Editing a nanobody against 6-pyruvoyl tetrahydrobiopterin synthase

The target was 6-pyruvoyl tetrahydrobiopterin synthase, an enzyme in the pathway that makes the cofactor tetrahydrobiopterin. The binder was a nanobody, a single antibody domain with three variable loops, CDR1 to CDR3, on a supporting framework.

Target sequence: MAGFPAERIGYLTREQSFSACHRLHSVHLSDEENKQVYGKCNNPNGHGHNYKVEVTVRGKIDPITGMVMNLTELKRCIEEVIIIPLDHKNLDKDVPYFADVISTTENLAVYIWDNMVKMLPANKLYEIRIHETDKNIVMYRGE

Starting nanobody: DVQLQASGGGSVQAGGSLRLSCVASQNISGAIDVGWYRQVPGSQRERVALIANGKTHYAGSVEGRFTISRDNAKNSIYLQMNNLKPEDSAVYYCRARLDSHYWGQGTQVTVSS

In silico complex, binder last:
Amino acid sequence: MAGFPAERIGYLTREQSFSACHRLHSVHLSDEENKQVYGKCNNPNGHGHNYKVEVTVRGKIDPITGMVMNLTELKRCIEEVIIIPLDHKNLDKDVPYFADVISTTENLAVYIWDNMVKMLPANKLYEIRIHETDKNIVMYRGE
Amino acid sequence: DVQLQASGGGSVQAGGSLRLSCVASQNISGAIDVGWYRQVPGSQRERVALIANGKTHYAGSVEGRFTISRDNAKNSIYLQMNNLKPEDSAVYYCRARLDSHYWGQGTQVTVSS
């Protein structure tokens, strides 16, 4: 059928914030090596961040609804996967994944990806982007 | 420092049971978490079970078949393994996390079909 528009692909991002504390400490390093590598972030008492997380989905803009994905459903998934498990938590002590994975912002992005991809429709999740501070940003696309 | 001694491994047929024990040289009641991990040669060590904040957590592949427990009076950590499968064959390591991570030496579990 000449005249049908090409399929259009859209990107939809929802942003949420949460607060958590952690310590950067690797089981593969000696105590001296940990201090050298992580510096102040290795302090045994830990430190905290106000994380901002951006979840981006990619897909066909549905010609009937005009949506890539229902925002209410995306909000629910973010609440269940990210906010409830992580907000006001100590990542290392309260989140089982981080009992043996160092809680770098990179690994936090991997954790969030792995759990979001299970909740979202297949092939929808495009990117997890995390602002650890206003200047320190990590993104992960499942690679 | 804390030393962990793992035991209870062995050979068993599929469907069988084993109980692993891990005894700490010092009081570990204050540990942030305690757990059991396993490793097949050529693979990374994977977490099997964890006790943290009074709650138990299991890998999906063992949930319903394995039970982790601890006895603080005996400074011991246990893993009851039921309905064992050949896929469960590995060296099993206990771990206690305090100010550092302390690992047991491992105990071999072999499940034959």

The site on the target comprised D92, K93, D94, P96, Y97, F98, A99 and D100 in helices, and R23, H25, V27, N90 and V95 in loops. Residues are numbered sequentially along each chain, not by an antibody scheme.

Every structure and binding outcome here came from computation, so each is a prediction rather than a measurement. Each candidate was made from the best design so far, called the parent, and compared with it. The first parent was the starting nanobody, which could not be placed on the target with confidence.

The first candidate combined D33E in CDR1 with R97Q in CDR3. After these edits, the binder was predicted to hold the target more loosely than the parent did. One edit lengthened an acidic side chain and the other removed a positive charge. Neither design had a reliable pose, so contacts could not explain the result, and neither edit was kept.

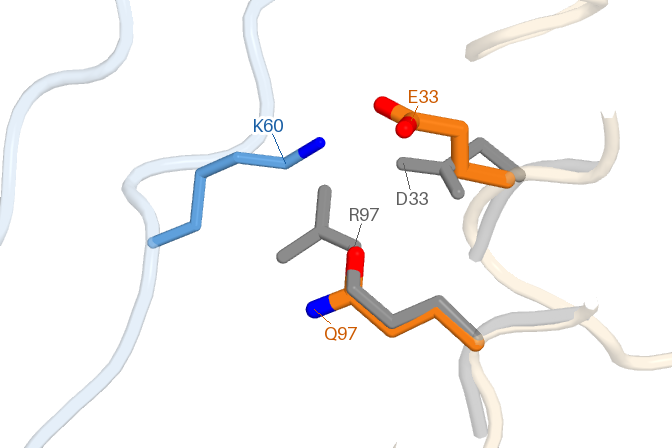
D33E and R97Q near target K60, with the old binder laid onto the new pose, old side chains in gray, new ones in orange and target residues in blue. Only one of the repeated predictions is pictured each time, with dashes for its possible hydrogen bonds; the text counts only contacts that most of the models share.

The variant with I32P in CDR1 and R95Q in CDR3 behaved as a weaker binder in the prediction. Proline restricts a loop's backbone, and glutamine lacks arginine's charge, so either could have mattered. The pose remained uncertain, and the pair was dropped.

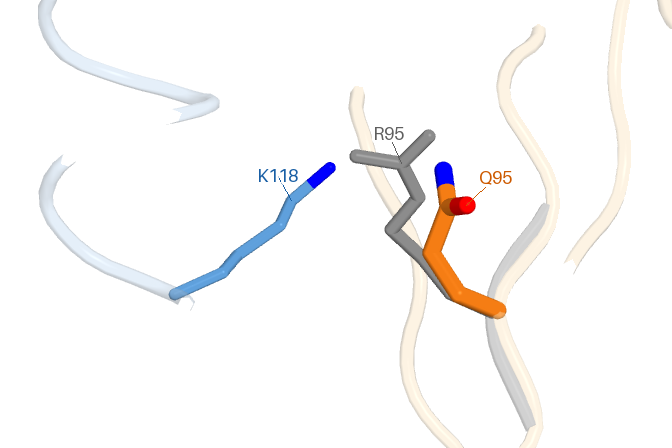
R95Q near target K118, with the old binder laid onto the new pose.

For R95S alone, the bottom line was poorer predicted binding. Swapping this long, charged CDR3 side chain for a short polar one suggested that the arginine was useful, though without a trustworthy pose there was no contact to say why. The starting nanobody remained the parent.

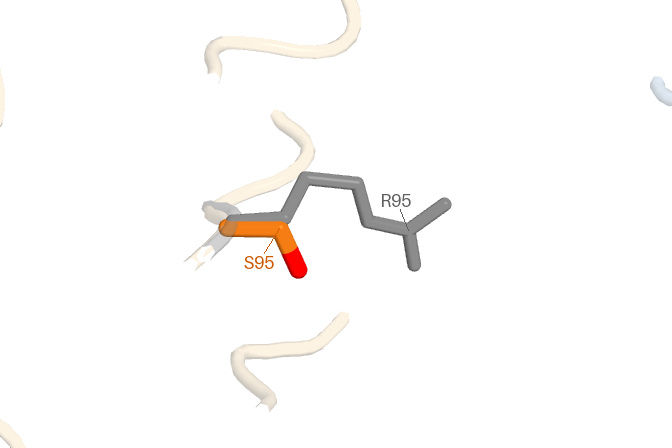
R95S, with the old binder laid onto the new pose and no target residue close enough to draw.

After L98F in CDR3, the binder was expected to grip the target more tightly than the parent did. The leucine had belonged to an uncertain pose, and the new phenylalanine made no consistent contact with the target, so direct contacts did not account for the gain. The ring may have helped to shape CDR3 and present its neighbors. L98F was carried forward, and the new parent had a pose from which contacts could be read.

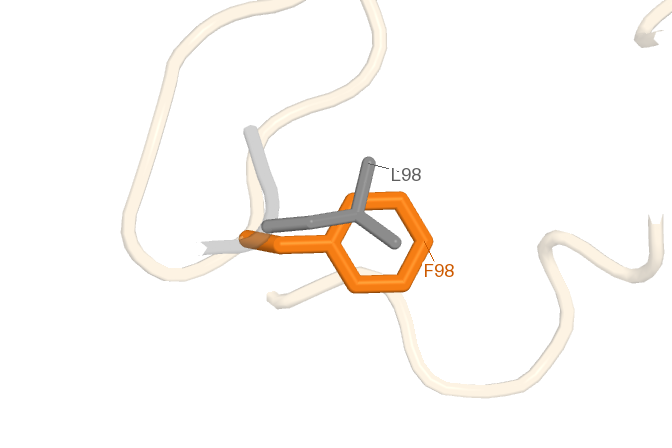
L98F, with no target residue close enough to draw.

Variant R97G, next door in CDR3, came out as a severely compromised binder in the model. In the parent, R97 had hydrogen-bonded to the backbone of target D92 and rested against target A99. Arginine suits this double role, with a hydrocarbon stem for a small nonpolar surface and a tip that donates hydrogen bonds. Glycine offers neither and also loosens the backbone. The pose became unreliable, and the edit was discarded.

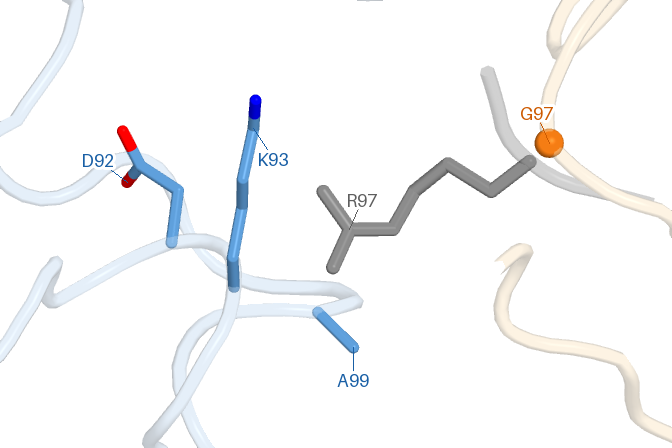
R97G with target D92, K93 and A99, the variant laid onto the earlier design's pose.

The verdict on R97E was much poorer predicted binding, again without a dependable pose. Glutamate retains some length, but it cannot donate the hydrogen bond that arginine made to the backbone of target D92, and it brings negative charge toward an acidic stretch. Taken with the glycine result, this suggested that the position needed both reach and a donor. R97 stayed.

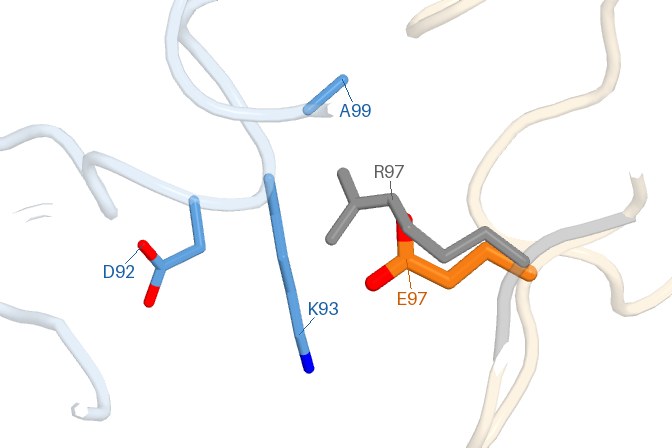
R97E with target D92, K93 and A99, the variant laid onto the earlier design's pose.

With A52Q and H57Y together in CDR2, the binder was predicted to hold on far more tightly than the parent. A52 had made no lasting contact, whereas Q52 lay against target K93 and D94 and hydrogen-bonded to the backbone of target V95. Glutamine's length and neutral amide plausibly suited a patch bearing both charges. At position 57, tyrosine sat against target P96, as histidine had. The new contacts were at position 52, but this candidate could not divide the credit between the edits. Both were carried forward.

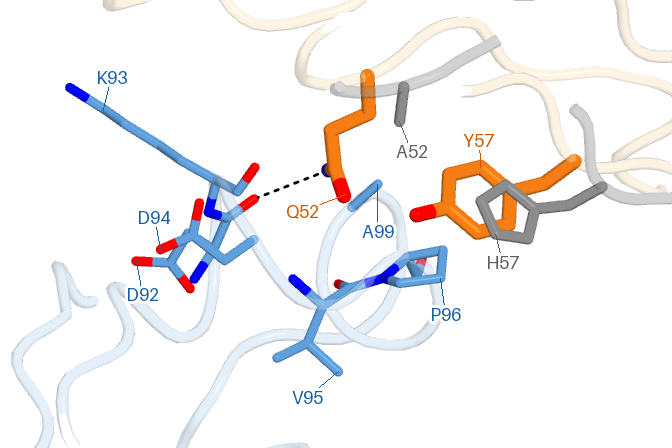
A52Q and H57Y beside the target stretch from D92 to P96, and A99.

Variant D99Y, in CDR3, behaved as an improved binder in the calculation. The binder's D99 had hydrogen-bonded to target R23 through its backbone. Y99 instead nestled against target R23 and D92 and formed a hydrogen bond with D92. A tyrosine can lay its ring along an arginine while offering its hydroxyl to an acceptor, and the edit also removed a negative charge near an aspartate. Either effect might have helped, and D99Y joined the parent.

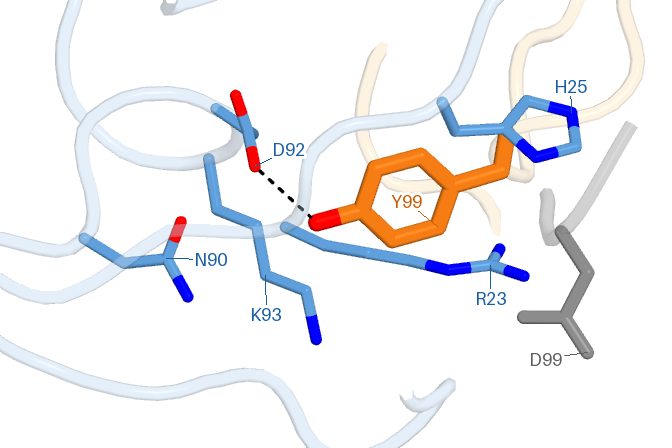
D99Y with target R23, H25, N90, D92 and K93, the old binder laid onto the new pose.

For Y57K in CDR2, the upshot was a large fall in predicted binding. Tyrosine had leaned on target P96, but lysine found no stable contact, and the hydrogen bond from the binder's Q52 to the backbone of target V95 disappeared too. A flexible, charged side chain was probably a poor partner for the proline ring, and the disturbance seemed to spread within CDR2. The parent kept Y57.

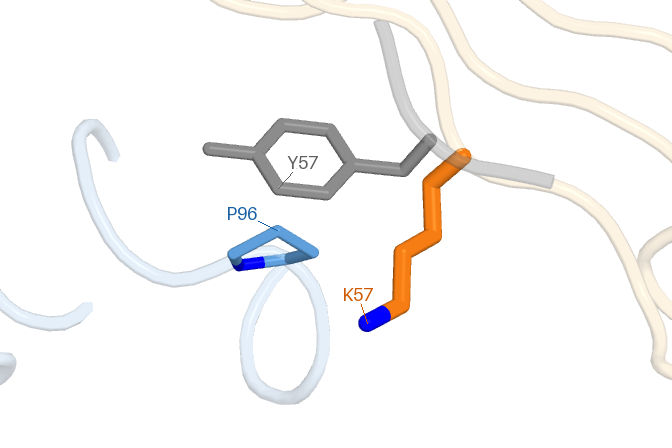
Y57K near target P96.

After Y99R in CDR3, the modeled hold on the target was looser than the parent's. The tyrosine's contacts with target R23 and D92 were gone, and the arginine only grazed target P44. An arginine might seem a natural partner for target D92, but target R23 carries a like charge and may have repelled it. Neither charged residue tried here matched the neutral ring, so Y99 was retained.

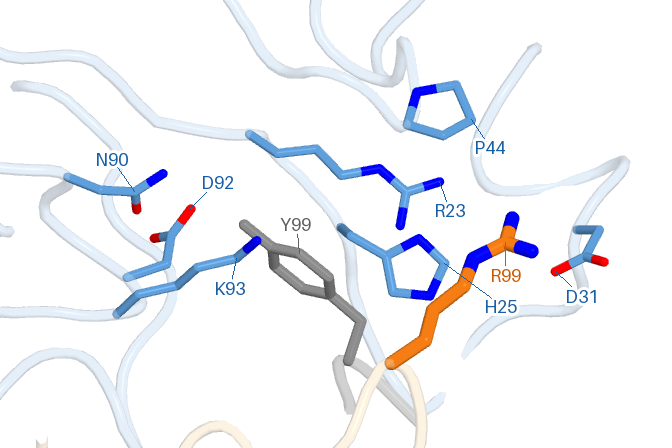
Y99R with target residues including R23, P44 and D92.

Variant D33L, in CDR1, was computed to be a greatly weakened binder. D33 had only brushed target A99, and leucine made fuller contact with it. New hydrogen bonds also appeared, from binder Q52 to the backbone of target D92, from the backbone of binder Y99 to target R23, and from binder S100 to target D31. However, binder R97 lost its bond to the backbone of target D92 and its place against target A99. Leucine may have crowded the arginine out, or the aspartate may have been holding it in position. The added contacts did not appear to make up for that loss, and the edit was dropped.

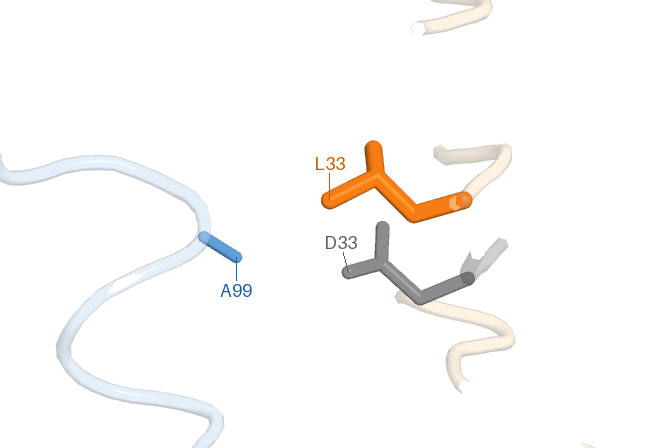
D33L beside target A99.

The result for D33F in CDR1 with H101Y in CDR3 was far poorer predicted binding. In the parent, D33 had skimmed target A99 and H101 had rested on target V27. With larger rings at both positions, the binder could no longer be placed reliably. Trouble at position 33 would agree with the leucine result, but the tyrosine could also have contributed. Neither edit was kept.

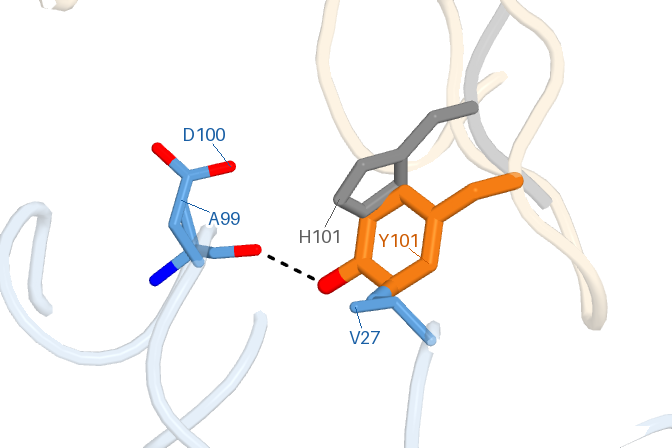
H101Y with target V27, A99 and D100.

After R95Y in CDR3, the binder was expected to hold the target much more loosely than the parent did. The binder's R95 had formed a salt bridge with target D100 and a hydrogen bond to the backbone of target A99. Tyrosine cannot supply the positive charge, and no credible pose remained. The earlier loss with serine also fitted a need for a long, basic side chain. R95 stayed.

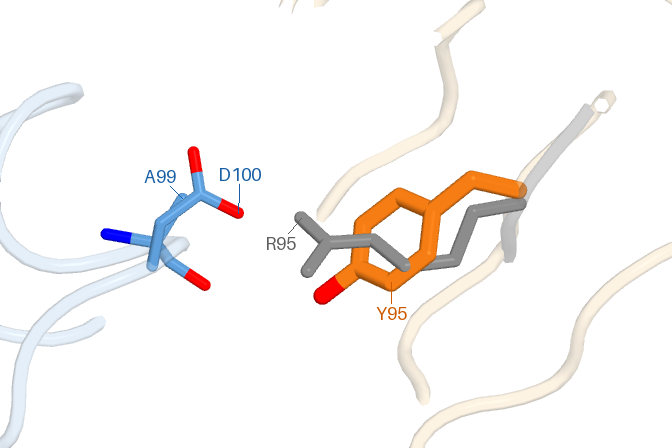
R95Y with target A99 and D100, the variant laid onto the earlier design's pose.

The variant pairing Q52K in CDR2 with R95H in CDR3 behaved as a badly impaired binder in the prediction. Its pose was too uncertain to show Q52's former contacts with target K93, D94 and V95, or R95's with target A99 and D100, surviving in any form. Lysine may have been repelled by target K93, while histidine is shorter than arginine and mostly uncharged. Their effects could not be separated, and both were discarded.

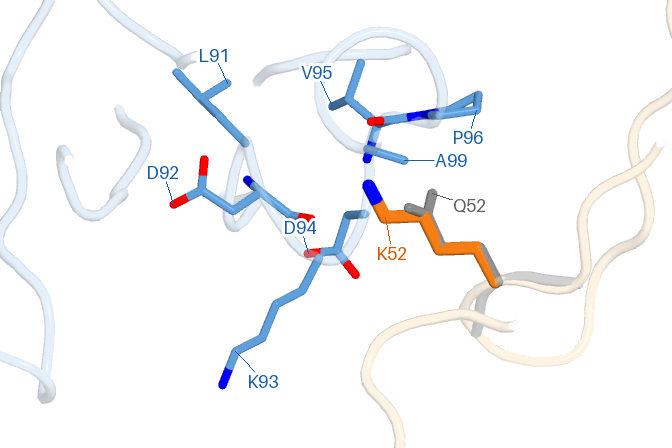
Q52K with target L91 to P96 and A99, the variant laid onto the earlier design's pose.

The bottom line on Y57N in CDR2 was essentially unchanged predicted binding. Asparagine lay against target P96 just as tyrosine had, so an aromatic ring seemed unnecessary. Histidine, tyrosine and asparagine had all kept this contact while lysine had not, which suggested a preference for a largely neutral side chain. With nothing gained, the parent stayed as it was.

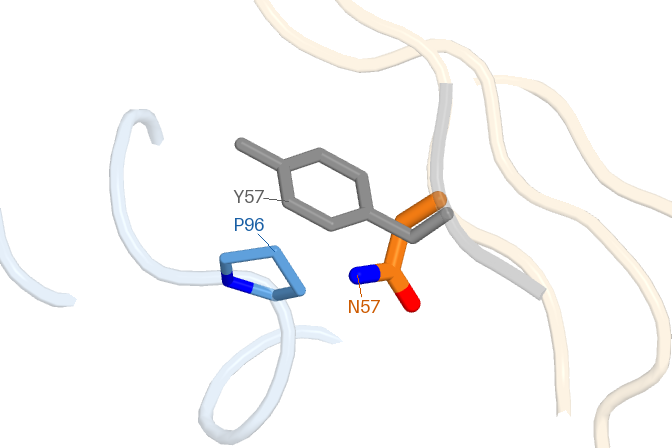
Y57N beside target P96.

The best design overall carried A52Q, H57Y, L98F and D99Y. It was predicted to bind far better than the starting nanobody, and its interface was modeled with confidence.

Final nanobody: DVQLQASGGGSVQAGGSLRLSCVASQNISGAIDVGWYRQVPGSQRERVALIQNGKTYYAGSVEGRFTISRDNAKNSIYLQMNNLKPEDSAVYYCRARFYSHYWGQGTQVTVSS

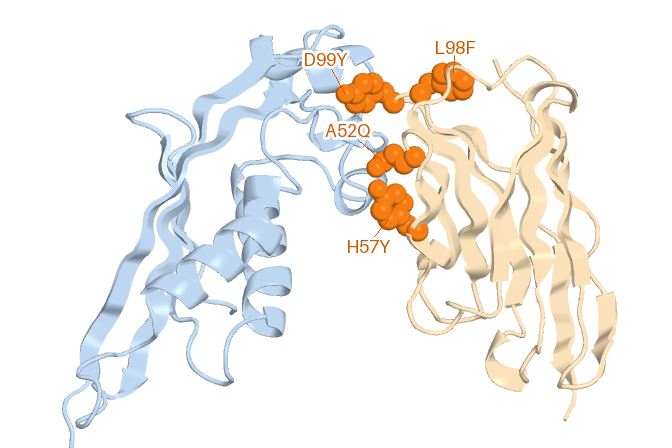
The whole final complex, with the target in pale blue, the binder in pale orange and side chains that differ from the start as orange spheres.

For this target, the predictions favored a binder that followed the stretch from target D92 to D100 and hydrogen-bonded to its exposed backbone. In CDR3, they favored arginine at 95 for target A99 and D100, arginine at 97 for target D92 and A99, and tyrosine at 99 between target R23 and D92. Phenylalanine at binder position 98 helped, apparently indirectly. In CDR2, they favored glutamine at 52 along target K93 to V95, though it was never tested alone, and a neutral residue such as tyrosine or asparagine at 57 against target P96.

Other binder residues completed the modeled interface without being edited singly. I32 met target K93, L50 met target P96, N53 hydrogen-bonded to target D94, and H101 covered target V27. From the framework, Y37 hydrogen-bonded to target D100, while R47 formed a salt bridge with it and also engaged target P96.

The predictions argued against replacing binder R95 or R97, against lysine at 57 or arginine at 99, and against a bulky nonpolar residue in place of D33. Above all, they favored preserving the arginines' contacts over adding new ones at their expense.